# Design review: a minibinder against a methyltransferase-family DNA-binding domain

The target was a methylated-DNA-[protein]-cysteine S-methyltransferase DNA binding domain-containing protein from Gammaproteobacteria. All structures and binding outcomes here were predicted by computer, and none was measured in an experiment.

Target sequence: MITSREPLTDAQQHIYSAIAAIPPGRVASYGAIAARAGLPGRARLVGRLLGEVPDDVELPWFRVLRASGHIAMPPGSRGFREQVRRLKAEGVEVVNGRVPLSRFGLDANIDRALWGMPGG

Starting design, a 94-residue minibinder: MSREARRVLRKFERLARRLRRIYERLVENPNAYDEAAYRRQIRELDELYEEVLAVGDPSLREVGQLAMLKKYFFAEMLWTLEMGEEGFRRYYGR

A model of the two together, with the target as the first chain:
């Protein structure tokens, strides 16, 4: 067995819980997840921990996006295509690899205040 | 609102308009800007936030909050430029 069952740190638990709480049909940026986990400014940590998810833990990784609403994986990669497919299956608008966070983000009011555009 | 607070508010409004145009270009092309461009926006937002704190007028609380949120936006965009394909490989490998 190559998977470790070591306990998660408090930061890991908070971040994984915040990701797990994203409802179907909604998305969040790495930074929004960090803030909801009590770790504002730690978007990079969220990205790293998504790559370290234990094999026996399933998370809606595909609902996590860049702050611009773009999919972070390289265009044309398998991961990119899979993420697009999963998001569209949940009714999320994806155009040129981007989801409007003002419409599909967890905090639409904050996204709207940030750039002043519904649908943005 | 004090005279100092109005000055900071106007400075924020000018910055916010410029950053809005940067955001609109990013929507069309997420690779439109390099690390130096993102670092410049982060520095300007840090400076504005320090001015909000220095003035200390409660009327600037929302300006300070928005400046911080915009800073986090550009910081996140910056680090995703620094991640190569290796840093994202784990997402689709599951």
């Amino acid at each position: 067995m190559i998977t470790s069952r070591e306990p998660l740190t408090d930061a890991q638990q908070h971040i994984y819980s915040a990701i797990a709480a994203i409802p179907p049909g909604r998305v969040a940026s790495y930074g929004a997840i960090a803030a909801r986990a009590g770790l504002p400014g730690r978007a990079r940590l969220v990205g790293r921990l998504l790559g370290e998810v234990p094999d026996d833990v399933e998370l809606p990784w595909f609902r996590v996006l860049r702050a611009s609403g773009h999919i972070a994986m390289p265009p044309g990669s398998r991961g990119f295509r899979e993420q697009v497919r999963r998001l569209k299956a949940e009714g999320v608008e994806v155009v040129n690899g981007r989801v409007p966070l003002s419409r599909f983000g967890l905090d639409a009011n904050i996204d709207r205040a940030l750039w002043g555009m519904p649908g943005g | 609102m004090s005279r100092e607070a109005r000055r900071v508010l106007r400075k924020f409004e000018r910055l916010a308009r410029r950053l809005r145009r940067i955001y609109e270009r990013l929507v069309e092309n997420p690779n439109a800007y390099d690390e130096a461009a993102y670092r410049r926006q982060i520095r300007e937002l840090d400076e504005l936030y320090e001015e909000v704190l220095a003035v200390g007028d409660p009327s600037l609380r929302e300006v300070g909050q928005l400046a911080m949120l915009k800073k986090y936006f550009f910081a996140e965009m910056l680090w995703t430029l620094e991640m190569g394909e290796e840093g994202f490989r784990r997402y689709y490998g599951r």

The binder's third helix made most of the contacts. Its Glu76 hydrogen-bonded to the target backbone, Phe73 and Trp79 packed on either side, and Glu82 formed a salt bridge with target Arg44. Helix 1 lay against target His70, Arg98 and Trp115, while helix 4 reached target Gly47 and the loop around Met73.

Each trial was made from, and compared with, the best design so far, called the parent. Substitutions always refer to the binder, and their contact partners to the target.

## Helix 3 and the target backbone

Trial 1 made L26F+E76D. Leu26 had grazed target His70, and Glu76 had hydrogen-bonded to the backbone of target Tyr30, Gly31 and Ala67. Predicted affinity decreased sharply, and no reliable pose emerged. Aspartate is one carbon shorter and may have fallen short of those backbone groups, although the phenylalanine could also have contributed.

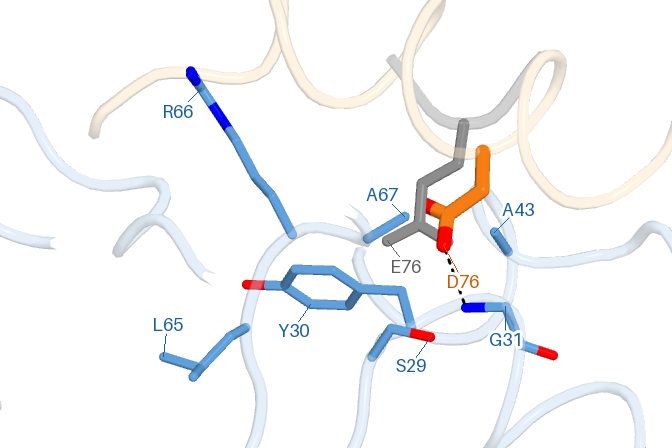
E76D beside target Tyr30, Gly31 and Ala67, with the old side chain gray, the new one orange and target residues blue. Throughout, dashed lines are the polar contacts of just the one model drawn; a bond that most other predictions lack is treated as absent in the text.

Trial 2 combined L66R+K70Q+Y72F. Leu66 had brushed target Ala113 and Leu114, Lys70 had hydrogen-bonded to the Leu114 backbone, and Tyr72 had rested on target Pro40 and Gly41. The variant was a far poorer predicted binder and could not be placed with confidence. Adding a charge beside a nonpolar patch while altering the lysine's bond may have unsettled this end of the helix.

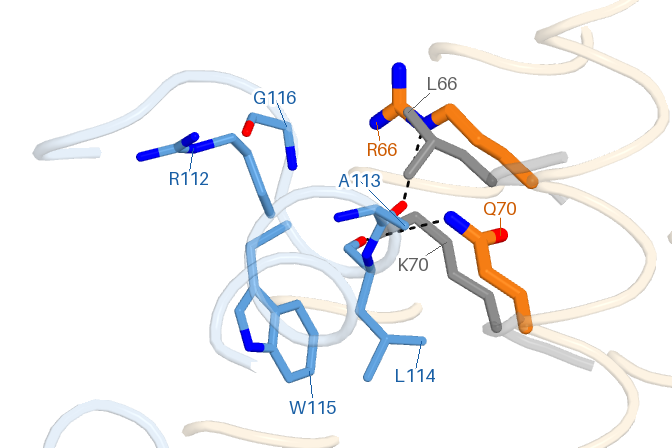
L66R and K70Q near target Ala113, Leu114 and Trp115.

Trial 3 tested M77P+W79I+Y92R. Met77 had lain against target Arg66 and Ser68, Trp79 against Tyr30, Ala43, Arg44 and Gly47, and Tyr92 against Met73. The predicted effect was strongly negative, leaving the binding mode uncertain. Proline lacks the amide hydrogen that a helix needs, making it a plausible cause, but the three changes were not separated.

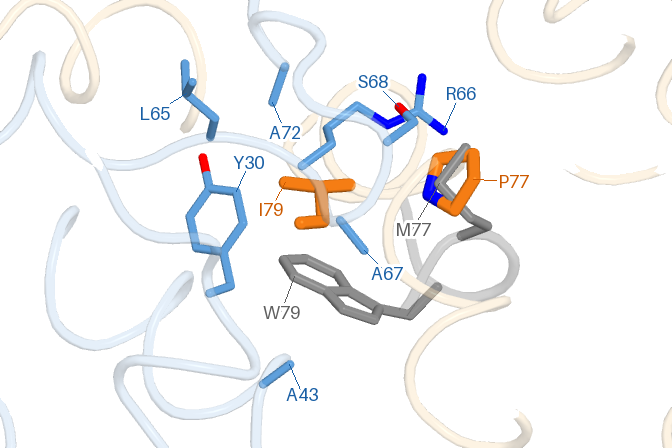
W79I and M77P, laid onto the parent's pose, near target Tyr30, Ala43, Arg66 and Ser68.

## The target's Trp115 patch and Gly41 to Arg44 segment

Trial 4 introduced L19W+Y23M+A75D. Leu19 and Tyr23 had both touched target Trp115, Tyr23 had also hydrogen-bonded to target Arg98, and Ala75 had no consistent partner. Predicted affinity increased greatly, and this design became the parent.

Met23 packed against target Leu114 and Trp115, whereas Trp19 made no lasting contact and Asp75 only skimmed target Gly41. Binder Leu69 also gained a contact with target Ile110. Flexible methionine may have suited the hydrophobic patch, and the acid the arginine-rich surface near position 75, but neither could be credited alone.

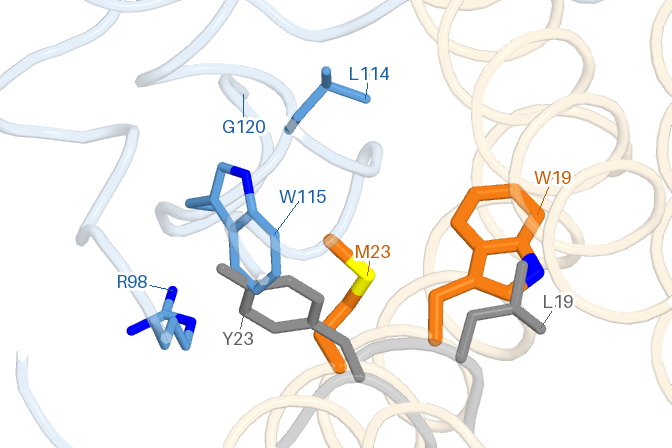
Y23M and L19W with target Arg98, Leu114 and Trp115.

Trial 5 made L66T+Y72D+D75E. Leu66 and Asp75 had been in marginal contact with target Ala113 and Gly41, respectively, and Tyr72 still covered target Pro40 and Gly41. The variant outperformed the parent in silico and replaced it.

In a shifted pose, Asp72 hydrogen-bonded to the backbone of target Gly41, Arg42 and Ala43, Glu75 formed a salt bridge with target Arg44, and Thr66 settled against target Ala113. Backbone amides exposed at the start of a helix are good partners for a small carboxylate. The new polar contacts probably outweighed the approach of binder Arg39 to the like-charged target Arg44.

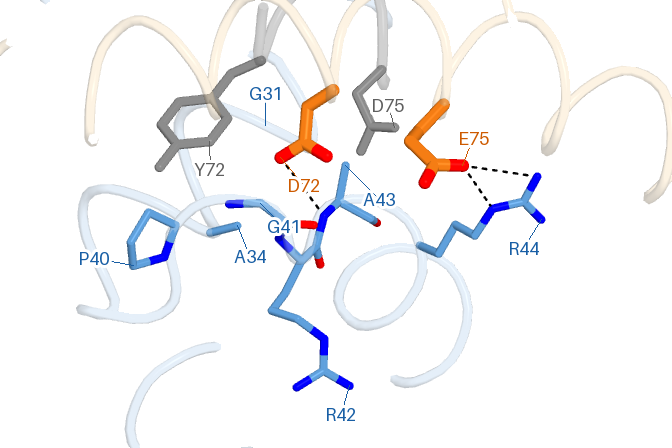
Y72D and D75E beside target Gly41, Arg42, Ala43 and Arg44.

## The surface around target Tyr30 and Gly47

Trial 6 paired M77Q+W79I. By then Met77 only grazed target Arg66, while Trp79 lay on target Tyr30, Arg44 and Gly47. The result was expected to be a stronger binder, and both substitutions were carried forward.

Both new residues kept the same partners. Elsewhere, binder Met23 and Val27 gained packing while Trp19 and Thr66 lost it, so the contacts did not clearly explain the gain. Isoleucine's acceptance here suggested that the trouble in trial 3 lay with M77P or Y92R, though the parent differed.

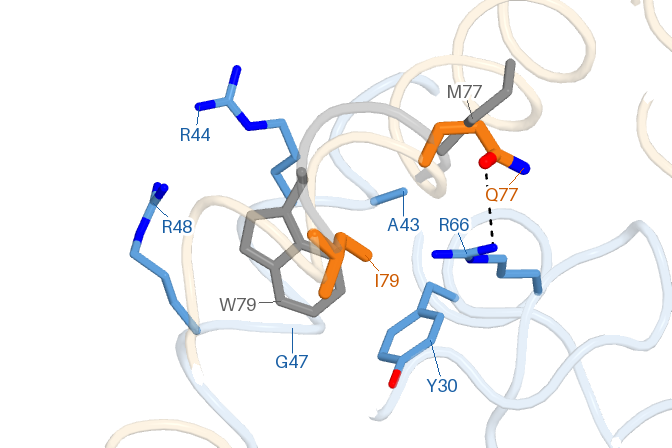
W79I and M77Q with target Tyr30, Arg44, Gly47 and Arg66.

Trial 7 changed three acids with E75I+E76D+E82K. Glu75 had paired with target Arg44, Glu82 with both Arg44 and Arg48, and Glu76 had retained its backbone bonds. Predicted affinity fell steeply, with no dependable model of the complex. The likely cost was removing one negative charge, reversing another and shortening the reach of the third, all against a basic surface.

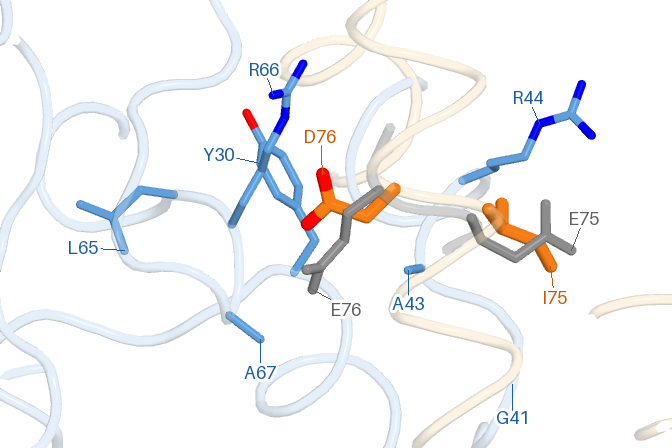
E76D and E75I, laid onto the parent's pose, near target Tyr30, Arg44 and Ala67.

Trial 8 tested K71S+I79A+R94Q. Lys71 had touched target Gly41, Ile79 had sat among target Tyr30, Arg44 and Gly47, and Arg94 had hydrogen-bonded to the backbone of target Val57. This design badly underperformed in silico, and its pose was unresolved. Alanine may have been too small for a site that accepted tryptophan and isoleucine, though the other changes could also have mattered.

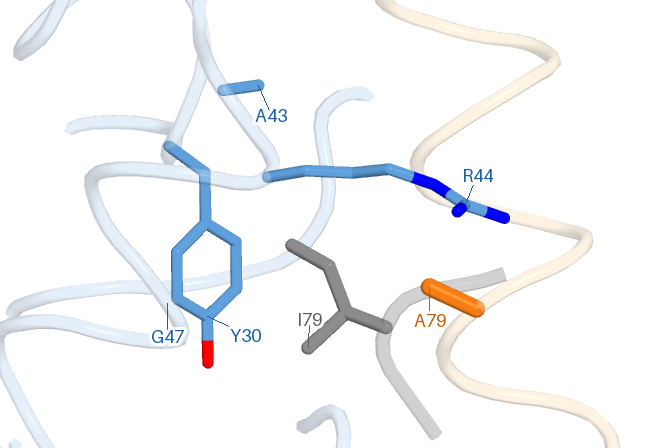
I79A among target Tyr30, Ala43, Arg44 and Gly47.

## Helices 3 and 4 along the target's Arg66 to Pro74 loop

Trial 9 made L26Y+F88K. Leu26 had made glancing contact with target His70, and Phe88 had covered target Ala72, Met73 and Pro74. The variant was expected to be a much weaker binder. Neither new residue held a contact, and binder Arg20 lost its bond to the backbone of target Trp115. Lysine was probably a poor replacement for an aromatic ring on that nonpolar stretch.

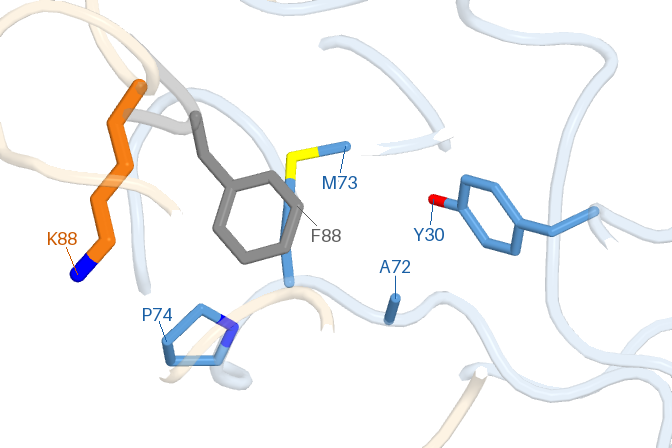
F88K near target Ala72, Met73 and Pro74.

Trial 10 combined E76D+Y91M+R94T. Glu76 had bonded to the target backbone at Tyr30, Gly31 and Ala67, and Arg94 at Val57. Tyr91 had nestled among target Leu50, Gly51, Trp61 and Met73, with a hydrogen bond to the Gly47 backbone. The predicted effect was large and negative.

Asp76 kept the Ala67 bond but lost those to Tyr30 and Gly31, supporting the idea that glutamate's length mattered. Met91 merely brushed Leu50, and Thr94 had no regular partner, so all three sites may have contributed.

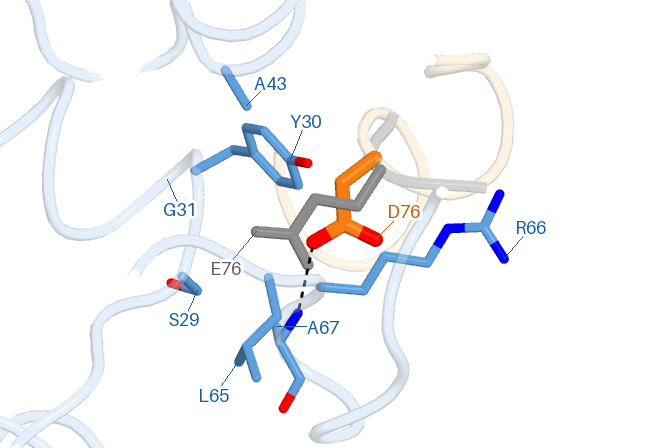
E76D with target Tyr30, Gly31, Arg66 and Ala67.

Trial 11 introduced L78M+M83E+F88Y. Leu78 had leaned on target Arg44, Met83 on Gly47 and Arg48, and Phe88 on Ala72 through Pro74. Predicted affinity dropped markedly, and no trustworthy pose was found. Despite the nearby arginines, an extra acid did not rescue this combination. Positions 83 and 88 may have been too enclosed for added polar groups.

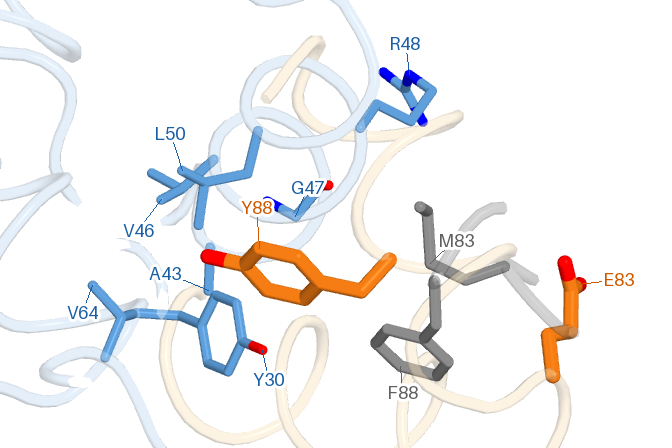
F88Y and M83E, laid onto the parent's pose, near target Tyr30, Gly47 and Arg48.

Trial 12 paired E75Q+E76G, replacing the salt-bridge partner of target Arg44 and the acid bonded to target Tyr30, Gly31 and Ala67. It gave a far poorer predicted binder. The pose moved, Gln75 touched Arg44 without a charge pair, and Gly76 scarcely reached the target. New bonds from binder Gln77 to the backbone of target Ala67 and Ser68 apparently did not compensate, and glycine may also have loosened the helix.

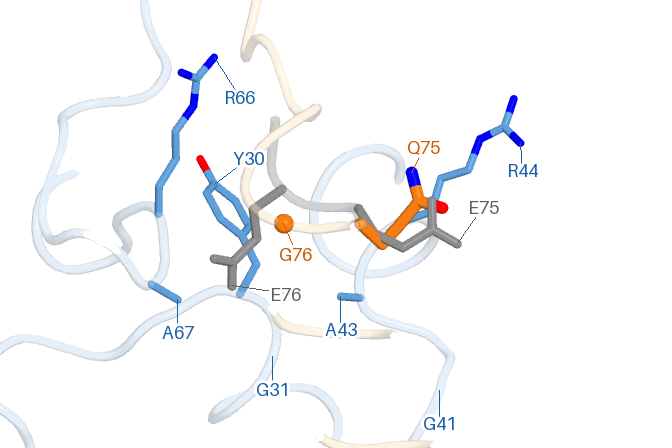
E76G and E75Q beside target Tyr30, Gly31, Arg44 and Ala67.

Trial 13 made M68K+E76A+Y91M. Met68 had rested on target Pro40 and Gly41, Glu76 had supplied its backbone bonds, and Tyr91 had occupied the site beside target Leu50 and Trp61. The variant underperformed by a wide margin in silico and had no well-defined placement. Losing both the carboxylate and the tyrosine ring was a likely cause, with the lysine's role unknown.

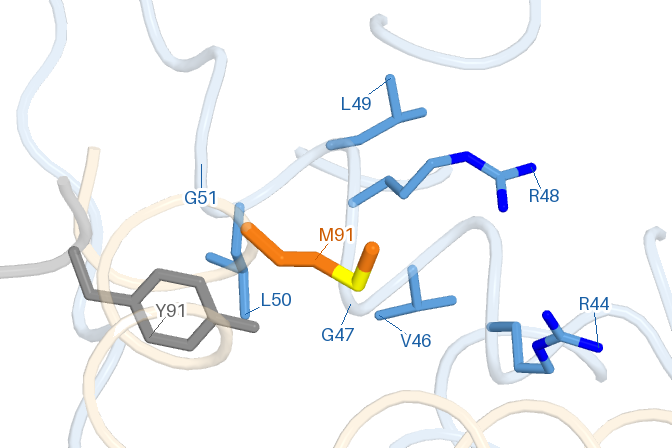
Y91M, laid onto the parent's pose, near target Gly47, Leu50 and Gly51.

## The flanks at target Trp115, Arg48 and Trp61

Trial 14 tested R20K+M23V+M83F. Arg20 had hydrogen-bonded to the backbone of target Trp115, Met23 had contacted target Leu114 and Trp115, and Met83 had lain along target Gly47 and Arg48. A large decrease in predicted affinity followed. Lys20 lost the bond, Val23 reached only Trp115, and Phe83 exchanged Arg48 for Gly51. Binder Val27 and Pro30 also lost contacts, suggesting that helix 1 sat less well with the shorter side chains.

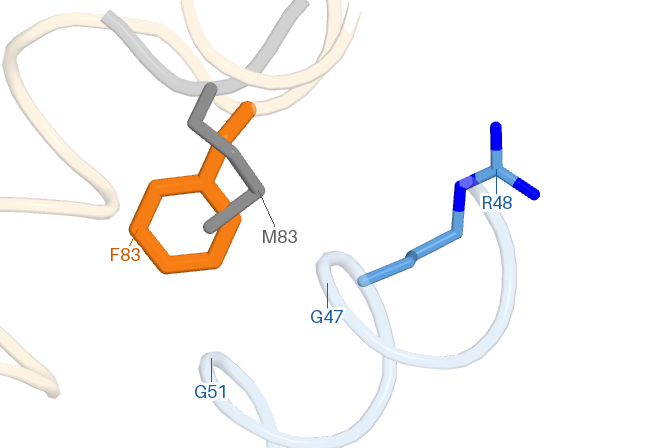
M83F beside target Gly47, Arg48 and Gly51.

Trial 15 combined K71S+E82D+Y91I. Lys71 had met target Gly41, Glu82 had bridged target Arg44 and Arg48, and Tyr91 had spanned the site from target Gly47 to Trp61. This design was expected to bind much more weakly. Ser71 and Asp82 made no persistent contacts, and Ile91 kept only Trp61. Since aspartate preserved the charge but not the salt bridges, reach seemed to matter at position 82 as well.

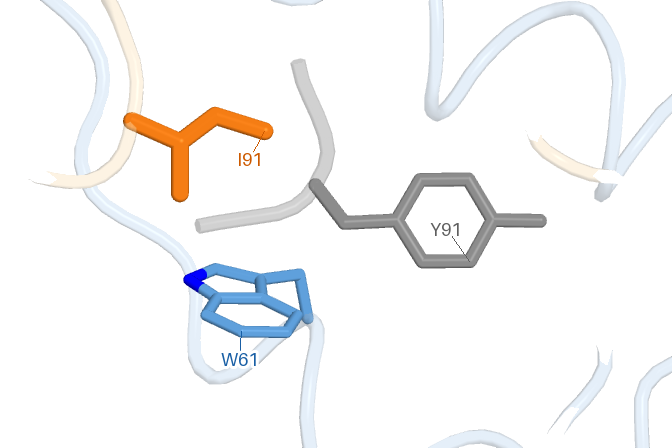
Y91I next to target Trp61, with the parent binder laid onto the new pose.

Trial 16 made L69M+Y92D. Leu69 had touched target Ile110, while Tyr92 had packed against target Trp61, Met73, Arg78 and Gly79 and bonded to the Gly79 backbone. The predicted effect was negative, and the parent was kept.

Met69 added a contact with target Ala113. Asp92 retained Trp61 and formed a salt bridge with target Arg86, but also came close to the target's own Glu82. Lost aromatic packing and charge repulsion probably outweighed the gains.

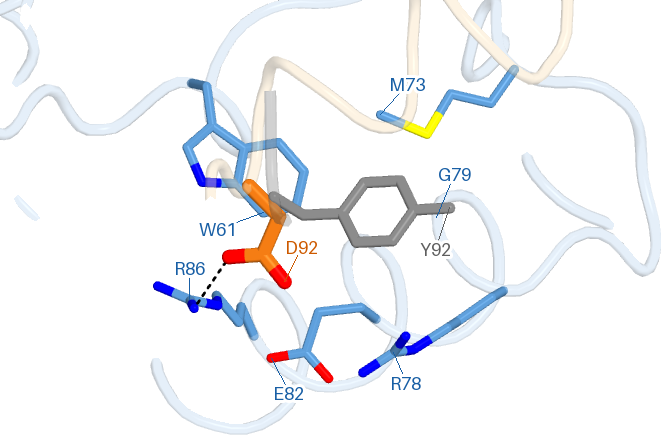
Y92D with target Trp61, Met73, Arg78, Gly79, Glu82 and Arg86.

## The whole interface

The best design came from trial 6 and was a far better predicted binder than the start. It carried L19W+Y23M+L66T+Y72D+A75E+M77Q+W79I.

Final sequence: MSREARRVLRKFERLARRWRRIMERLVENPNAYDEAAYRRQIRELDELYEEVLAVGDPSLREVGQTAMLKKDFFEEQLITLEMGEEGFRRYYGR

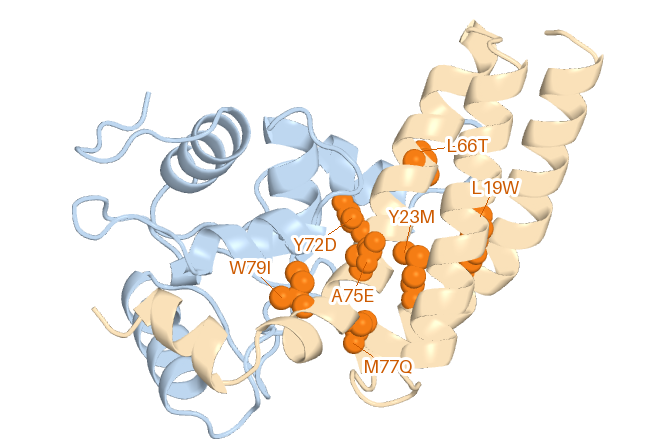
The final complex, with the target pale blue, the binder pale orange and side chains that differ from the start as orange spheres.

The predictions favored a row of precisely placed acids on binder helix 3: Asp72 and Glu76 against the target backbone, and Glu75 and Glu82 against the Arg44 and Arg48 surface. Every trial that replaced Glu76 fared much worse in silico, although no substitution here or elsewhere was tested alone, so each preference remained an inference.

Around those acids, the favored binder had substantial nonpolar side chains: Met23 and the unvaried Phe73 at target Leu114 and Trp115, and Ile79 and Met83 over target Gly47. On helix 4, the models preferred aromatic Phe88, Tyr91 and Tyr92 around target Met73, with both tyrosines also bonding to backbone. They argued against shortening the glutamates, putting proline or glycine within helix 3, shrinking position 79 to alanine, and trading the helix 4 rings for charged or aliphatic side chains.